Engineer: What is the target?

Analyst: A bacterial SCP orthologue domain-containing protein from Actinomycetaceae, possibly just one domain of it. The site combines helices and loops, with acidic side chains beside small nonpolar ones.

Engineer: The binder is a nanobody, and numbering runs sequentially along each chain.

Target: MPGTIESHQAMPLLARAAAGETLEADQARTAARFALRELAQRHPGRSVEVRVPFAGAVQILPGPSHRRGTPPNVVEMAIGVFVDLCVGRSTWDEAVAAGEVSASGVRASLSGLVPLYGDAILARWR

Starting binder: QVQLVESGGGSVQAGGSLRLSCAASGSISSILLVGWYRQAPGKQRELVAAITNEGNTYYADFVKGRFTISRDNAKNTVYLQMNSLKPEDTAVYYCKAKPPYDSDTLGRDIYWGQGTQVTVSS

A model of the two together, with the target as the first chain:
């Protein structure tokens, strides 16, 4: 059930990160895990895998799922990079240009899917 | 800590050109990425162009070859050459510097300039 107990734990952390605060490692993992699930809920499917080491991995977007013998569509990034994308401190194109994301496969992109949280939503949790 | 000062904004007629400068205190060769953003009234800030410390460049789709980002490490300055300007390019333009991301989950500072106004009249 998204938007209940887990959101009361994660959304204040995401709001703090959006304000530029450094999170402790366990807090950053909590925020990233919640945001990963939100991403998958908003864009259900199995065509692209999004990996955030130590926070988890989700499958997103409609289309063919990876099959043995075809290139996978995989996006991977550190927790801090993912959180910044989710709250709008960085853009997808900026992160790609900076070499902060590993994207493999023709569909491996979060363009248009991030940020997940705008300023108005984050302000409610400050 | 890095301080950024934008300059080169102003008013120009449609079809004209402007060159924006982002001068940094300290060496920008160690900064991972420098980007230009713009914000029009009532709109959200959007990425225009970016250049990495290795010289790789990125341009937003709306640029369509009209702008060129470049850097001069000797002058600690990043430039945005803006040609074929249109009224919809009217905005405050901001320079952003992004240091290398810490692979630990700790945050890092992002540096913004104060902005420079660009106004394009028809």
């Amino acid at each position: 059930m998204p938007g209940t107990i887990e959101s009361h734990q994660a959304m204040p952390l995401l709001a703090r990160a959006a304000a530029g605060e450094t999170l402790e490692a366990d807090q950053a993992r909590t925020a990233a895990r919640f945001a990963l699930r939100e991403l998958a809920q908003r864009h259900p499917g199995r065509s692209v895998e999004v990996r955030v080491p130590f926070a988890g991995a989700v499958q997103i977007l409609p289309g063919p799922s990876h099959r043995r013998g075809t290139p996978p569509n995989v996006v991977e990034m550190a927790i801090g990079v993912f959180v910044d994308l989710c709250v709008g401190r960085s853009t997808w194109d900026e992160a790609v240009a900076a070499g902060e994301v590993s994207a493999s496969g023709v569909r491996a992109s979060l363009s248009g899917l991030v940020p997940l949280y705008g300023d108005a939503i984050l302000a409610r949790w400050r | 800590q890095v301080q950024l000062v934008e300059s080169g904004g102003g008013s120009v007629q449609a079809g004209g050109s402007l060159r924006l400068s982002c001068a940094a205190s300290g060496s920008i060769s160690s900064i991972l990425l420098v980007g230009w953003y713009r914000q029009a009234p009532g709109k959200q800030r959007e990425l225009v162009a970016a250049i990495t410390n290795e010289g790789n460049t990125y341009y937003a789709d709306f640029v369509k070859g009209r702008f060129t980002i470049s850097r001069d490490n000797a002058k600690n300055t990043v430039y945005l050459q803006m040609n074929s300007l249109k009224p919809e390019d009217t905005a405050v333009y901001y320079c952003k510097a992004k240091p290398p991301y810490d692979s630990d989950t700790l945050g890092r500072d992002i540096y913004w300039g104060q902005g420079t106004q660009v106004t394009v009249s028809s």

Analyst: Every structure and outcome here comes from computation, and none from measurement.

Engineer: What does P99D/S103W do in CDR3?

Analyst: It is expected to reduce affinity. Neither original residue holds a steady target contact, and the variant has no reliable pose. Losing proline's rigidity or adding tryptophan's bulk may disturb the loop, but the contacts don't say. The start remains the working design.

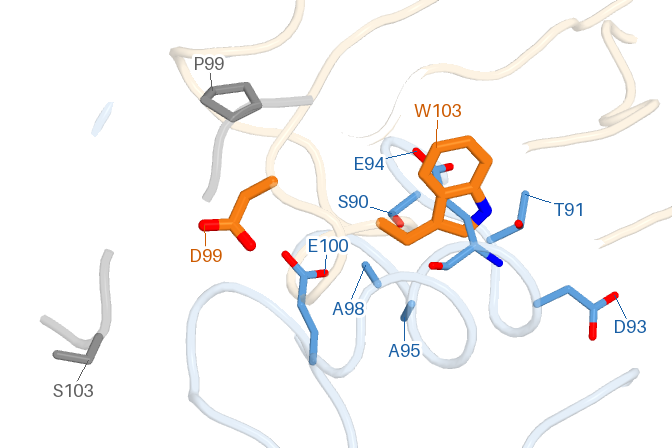
P99D/S103W overlaid on the earlier pose near target S90, E94 and E100, with old side chains gray, new ones orange and target residues blue. These views use one predicted model apiece and draw its polar contacts as dashes; a bond that most other predictions lack is treated as absent in the text.

Engineer: And L32F/Y101K?

Analyst: That pair is predicted to be strongly deleterious. In CDR1, L32 rests against target A98 and E100. In CDR3, Y101 covers target G80 and V81 and hydrogen-bonds to the G80 backbone. The variant cannot be placed confidently. Lysine may be a poor substitute for a flat ring there, though phenylalanine could also contribute.

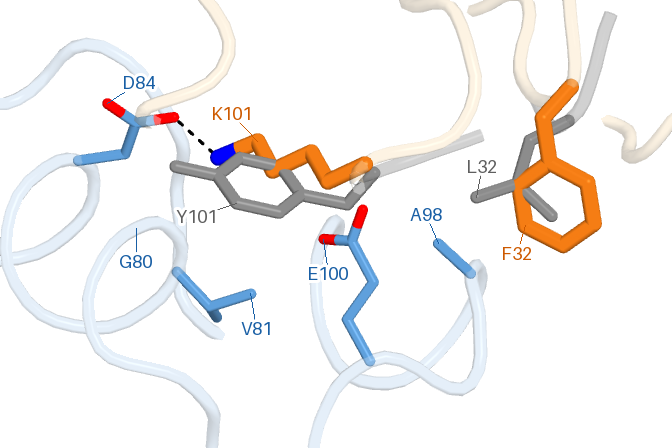
L32F/Y101K with target G80, V81, A98 and E100.

Engineer: What about L32I/Y58P?

Analyst: It is predicted to be neutral, so the working design stays. I32 only grazes target A98 and E100. In CDR2, proline gives up tyrosine's hydrogen bond and packing with target D93 and meets target A97. Binder T52 also reaches A97 as binder L33 leaves it. The gains and losses may cancel.

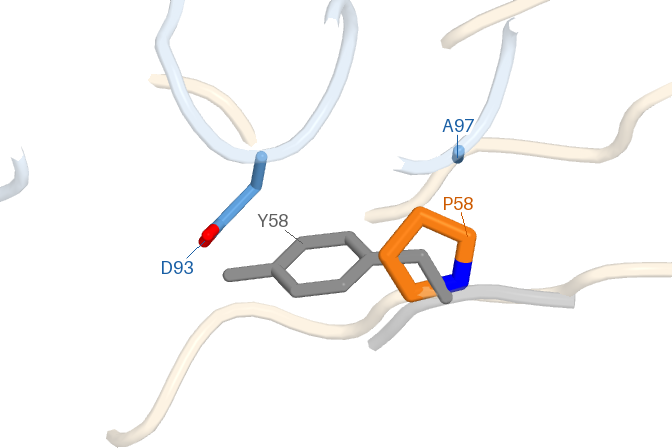
Y58P with target D93 and A97.

Engineer: How does Y58T/G107H fare?

Analyst: It is expected to enhance affinity and becomes the working design. T58 trades the target D93 contacts for packing against target A97. In CDR3, histidine settles against target T22, which glycine only brushed. Binder L33 leaves A97, and binder K96 loses its packing on target E94. The added side chain at 107 may help, but neither mutation is isolated.

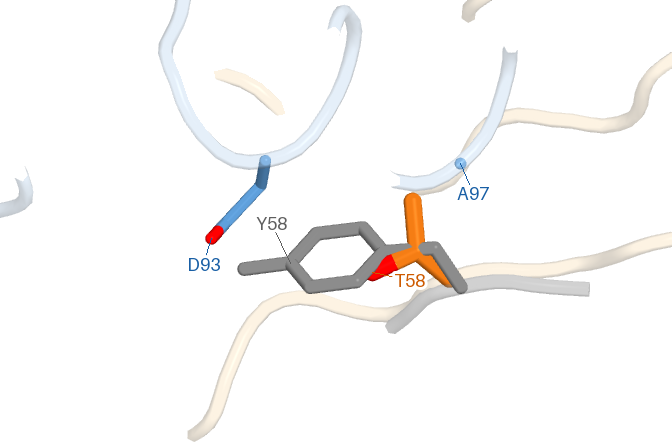
Y58T with target D93 and A97.

Engineer: What happens with L32F/L33I?

Analyst: This design is expected to reduce affinity sharply, and no dependable pose emerges. Beforehand, L32 lies against target A98 and E100, and L33 against target E94. Phenylalanine may crowd the helix, or isoleucine's branching near the backbone may fit badly.

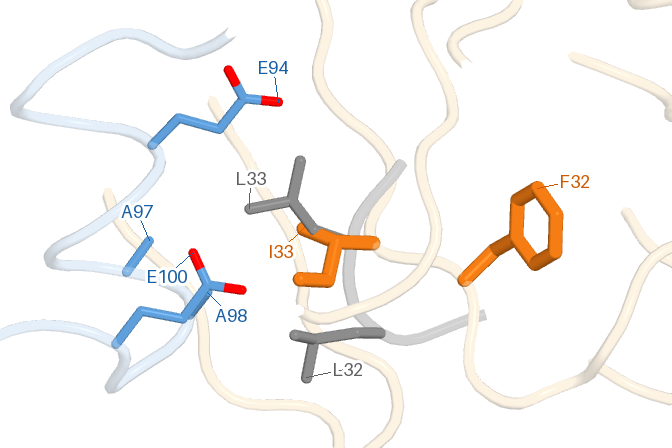
L32F/L33I with target E94, A97, A98 and E100.

Engineer: And Y101F/T105I/R108Y, all in CDR3?

Analyst: Together they are predicted to be highly deleterious. The pose becomes uncertain. Phenylalanine lacks the hydroxyl Y101 can offer to target G80, and tyrosine cannot replace R108's salt bridge to target D84. T105 only skimmed target T22, so the other mutations seem likelier causes.

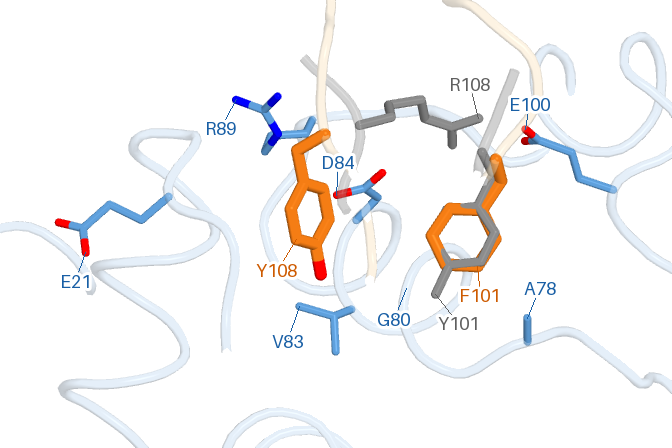
Y101F and R108Y with target A78, G80, D84 and R89.

Engineer: What does L32N/V34M/T52V give?

Analyst: A design predicted to be beneficial, which becomes the working design. V52 packs against target A98, whereas threonine met target A97. N32 keeps only a light touch on A98, and position 34 has no steady target contact before or after. Replacing threonine's hydroxyl with a methyl plausibly suits this alanine patch, though credit belongs to the set.

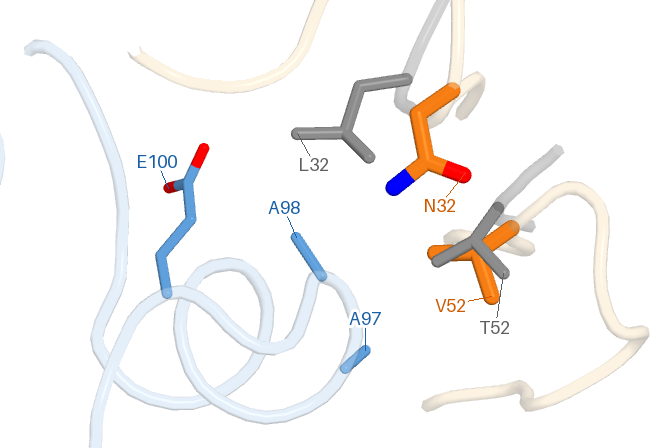
L32N and T52V with target A97, A98 and E100.

Engineer: What about L106V/H107K in CDR3?

Analyst: Expect it to reduce affinity, so it is dropped. L106 lay against target A25, while the shorter valine just brushes target T22. Lysine loses histidine's hold on T22. Binder Y101 also loses its packing on target A78 and its bond to target G80. New hydrogen bonds, from binder N56 to the target A97 backbone and from the binder T105 backbone to T22, apparently don't compensate.

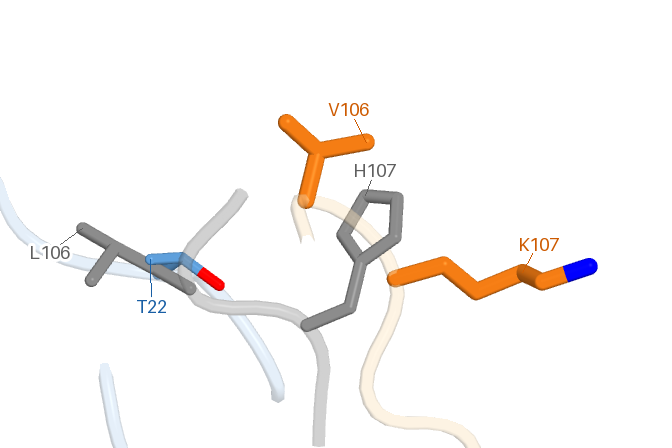
L106V/H107K near target T22, with the old binder overlaid on the new pose.

Engineer: And Y101L/L106H?

Analyst: The pair is predicted to be deleterious. Y101 spans target A78, G80 and V81, with hydrogen bonds to G80 and, through its own backbone, target E100. Leucine retains only the G80 packing. H106 meets target I79 instead of A25. Binder K98 gains a salt bridge to target E94, but the shrunken coverage probably outweighs it.

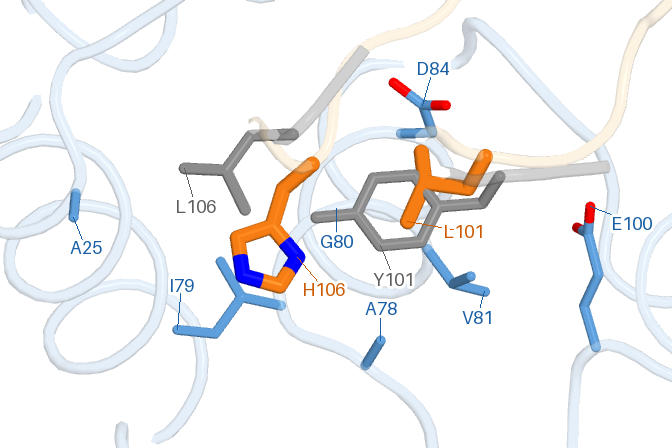
Y101L/L106H with target A25, A78, I79, G80 and V81.

Engineer: How does L33G/R108N do?

Analyst: It is expected to reduce affinity greatly. Glycine gives up L33's contact with target E94. In the working design, R108 lies along target A17, G80, D84 and R89, hydrogen-bonds to the target A17 and E21 backbones, and forms a salt bridge with D84. Asparagine keeps just the backbone bond to R89. Arginine's reach and charge seem useful despite that nearby positive residue, although L33G may share the blame.

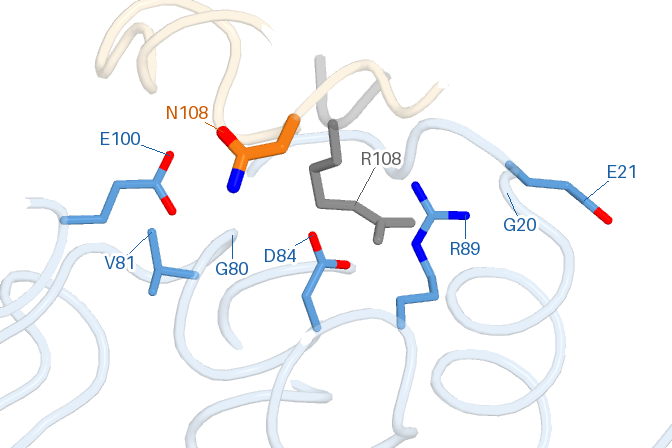
R108N with target E21, G80, D84 and R89.

Engineer: What of K98Q/P99E in CDR3?

Analyst: This one is predicted to be beneficial and is carried forward as the working design. Q98 exchanges lysine's salt bridge with target E100 for a hydrogen bond to target S90. E99, like proline, scarcely reaches E100, and binder Y101 loses its bond to target G80. These contacts don't readily explain the gain, but they suggest that salt bridge is dispensable.

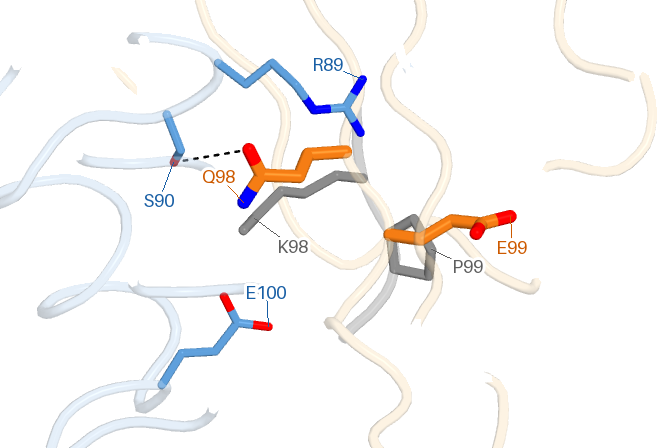
K98Q/P99E with target R89, S90 and E100.

Engineer: And L33K/Y101L?

Analyst: It is predicted to be severely deleterious, with no trustworthy pose. Lysine might seem a natural partner for target E94, but binder K96 already pairs with it, so another positive charge may fit poorly. Leucine also removes the ring that covered target A78, G80 and V81.

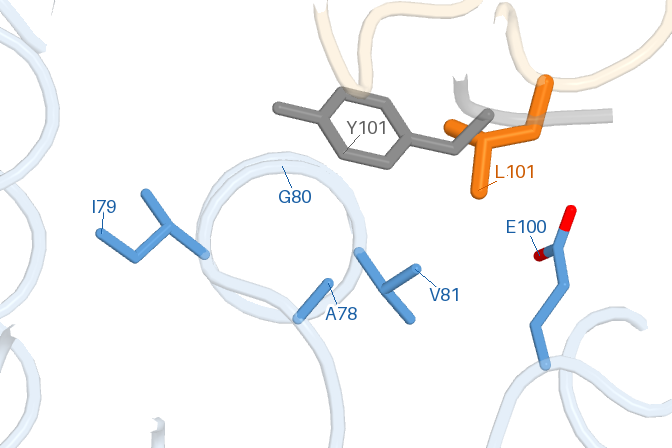
Y101L with target A78, G80, V81 and E100.

Engineer: What about L33H/Y101I?

Analyst: These mutations are expected to reduce affinity substantially. H33 keeps the packing on target E94 and adds a hydrogen bond, but I101 holds only target G80. Binder L106 moves from target A25 to I79, binder H107 swaps its bond to target T22 for packing on G20, and binder Q98 releases target S90. Losing the ring may unsettle CDR3 as a whole.

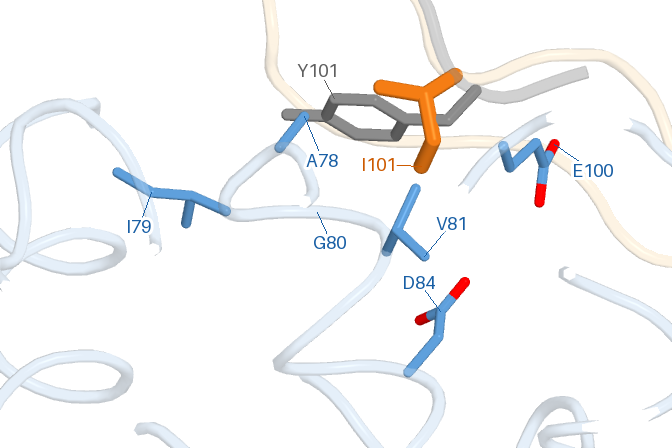
Y101I with target A78, G80, V81 and E100.

Engineer: How does V52R/K96Y fare?

Analyst: It is predicted to be strongly deleterious. No convincing pose remains. Arginine puts a long, charged chain where valine fitted target A97 and A98. Tyrosine removes the CDR3 lysine that formed a salt bridge with target E94 and bonded to the target R89 backbone. Either could be responsible.

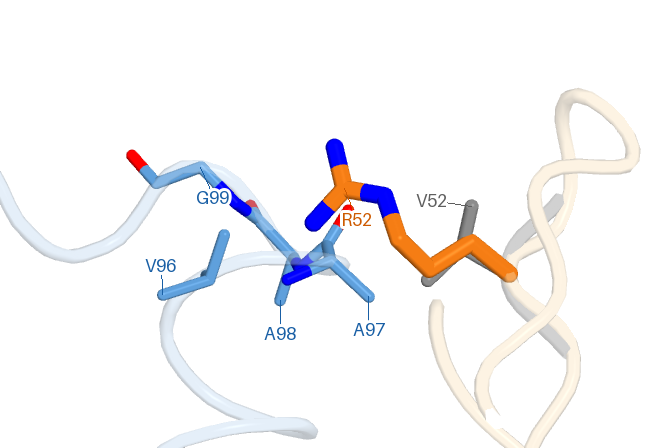
V52R overlaid on the earlier pose near target V96, A97, A98 and G99.

Engineer: And T58S/P100R?

Analyst: The pair is predicted to be neutral and is not kept. T58 now rests on target D93, while serine only grazes D93 and A97. Binder R100, like the proline, hardly reaches target E100, so the opposite charges form no salt bridge. Binder Y101 regains its bond to target G80, perhaps offsetting the lighter packing.

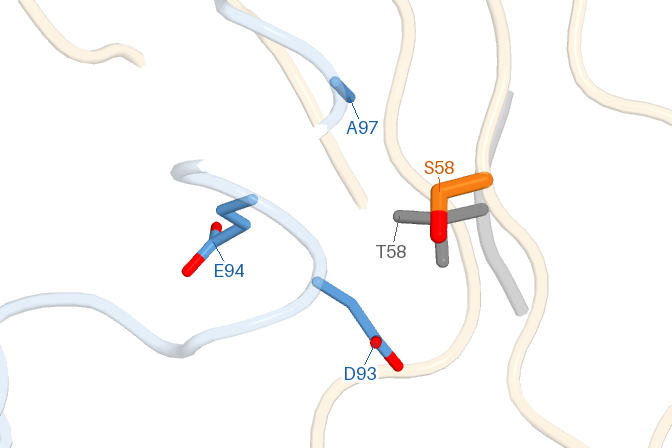
T58S with target D93, E94 and A97.

Engineer: Which design is best overall?

Analyst: The one carrying L32N/V34M/T52V/Y58T/K98Q/P99E/G107H. It has a confidently modelled interface and is expected to enhance affinity greatly over the start.

Final binder: QVQLVESGGGSVQAGGSLRLSCAASGSISSINLMGWYRQAPGKQRELVAAIVNEGNTTYADFVKGRFTISRDNAKNTVYLQMNSLKPEDTAVYYCKAQEPYDSDTLHRDIYWGQGTQVTVSS

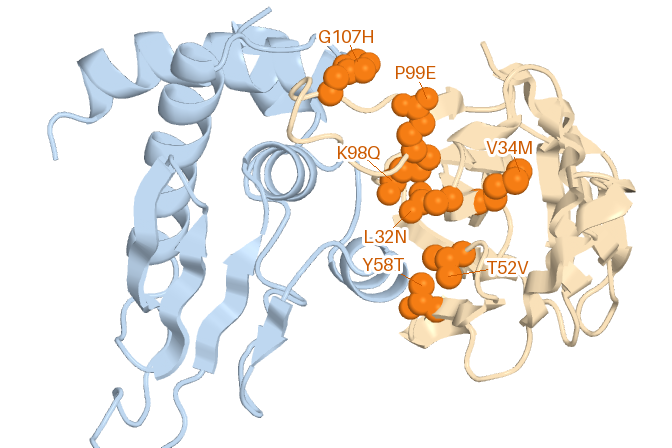
The final complex, with the target pale blue, the binder pale orange and side chains that differ from the start as orange spheres.

Engineer: So what does this target want from a binder?

Analyst: The predictions favor keeping tyrosine at binder 101 over target A78, G80 and V81, and arginine at 108, which ends up paired with target D84 and E100. Target E94 is surrounded by binder L33, framework residues Y37 and L47, and K96, combining packing, a hydrogen bond and a salt bridge. Binder I110 rests against target R89.

Around that core, they favor a small nonpolar residue at binder 52 for target A97 and A98, a compact one at 58 near target D93, and glutamine at 98 for target S90. Leucine at 106 and histidine at 107 suit target A25 and T22.

They argue against phenylalanine at binder 32, replacing L33, Y101 or R108, and adding positive charge merely because the site is acidic. Since the mutations always came in groups, each single-position preference is an inference.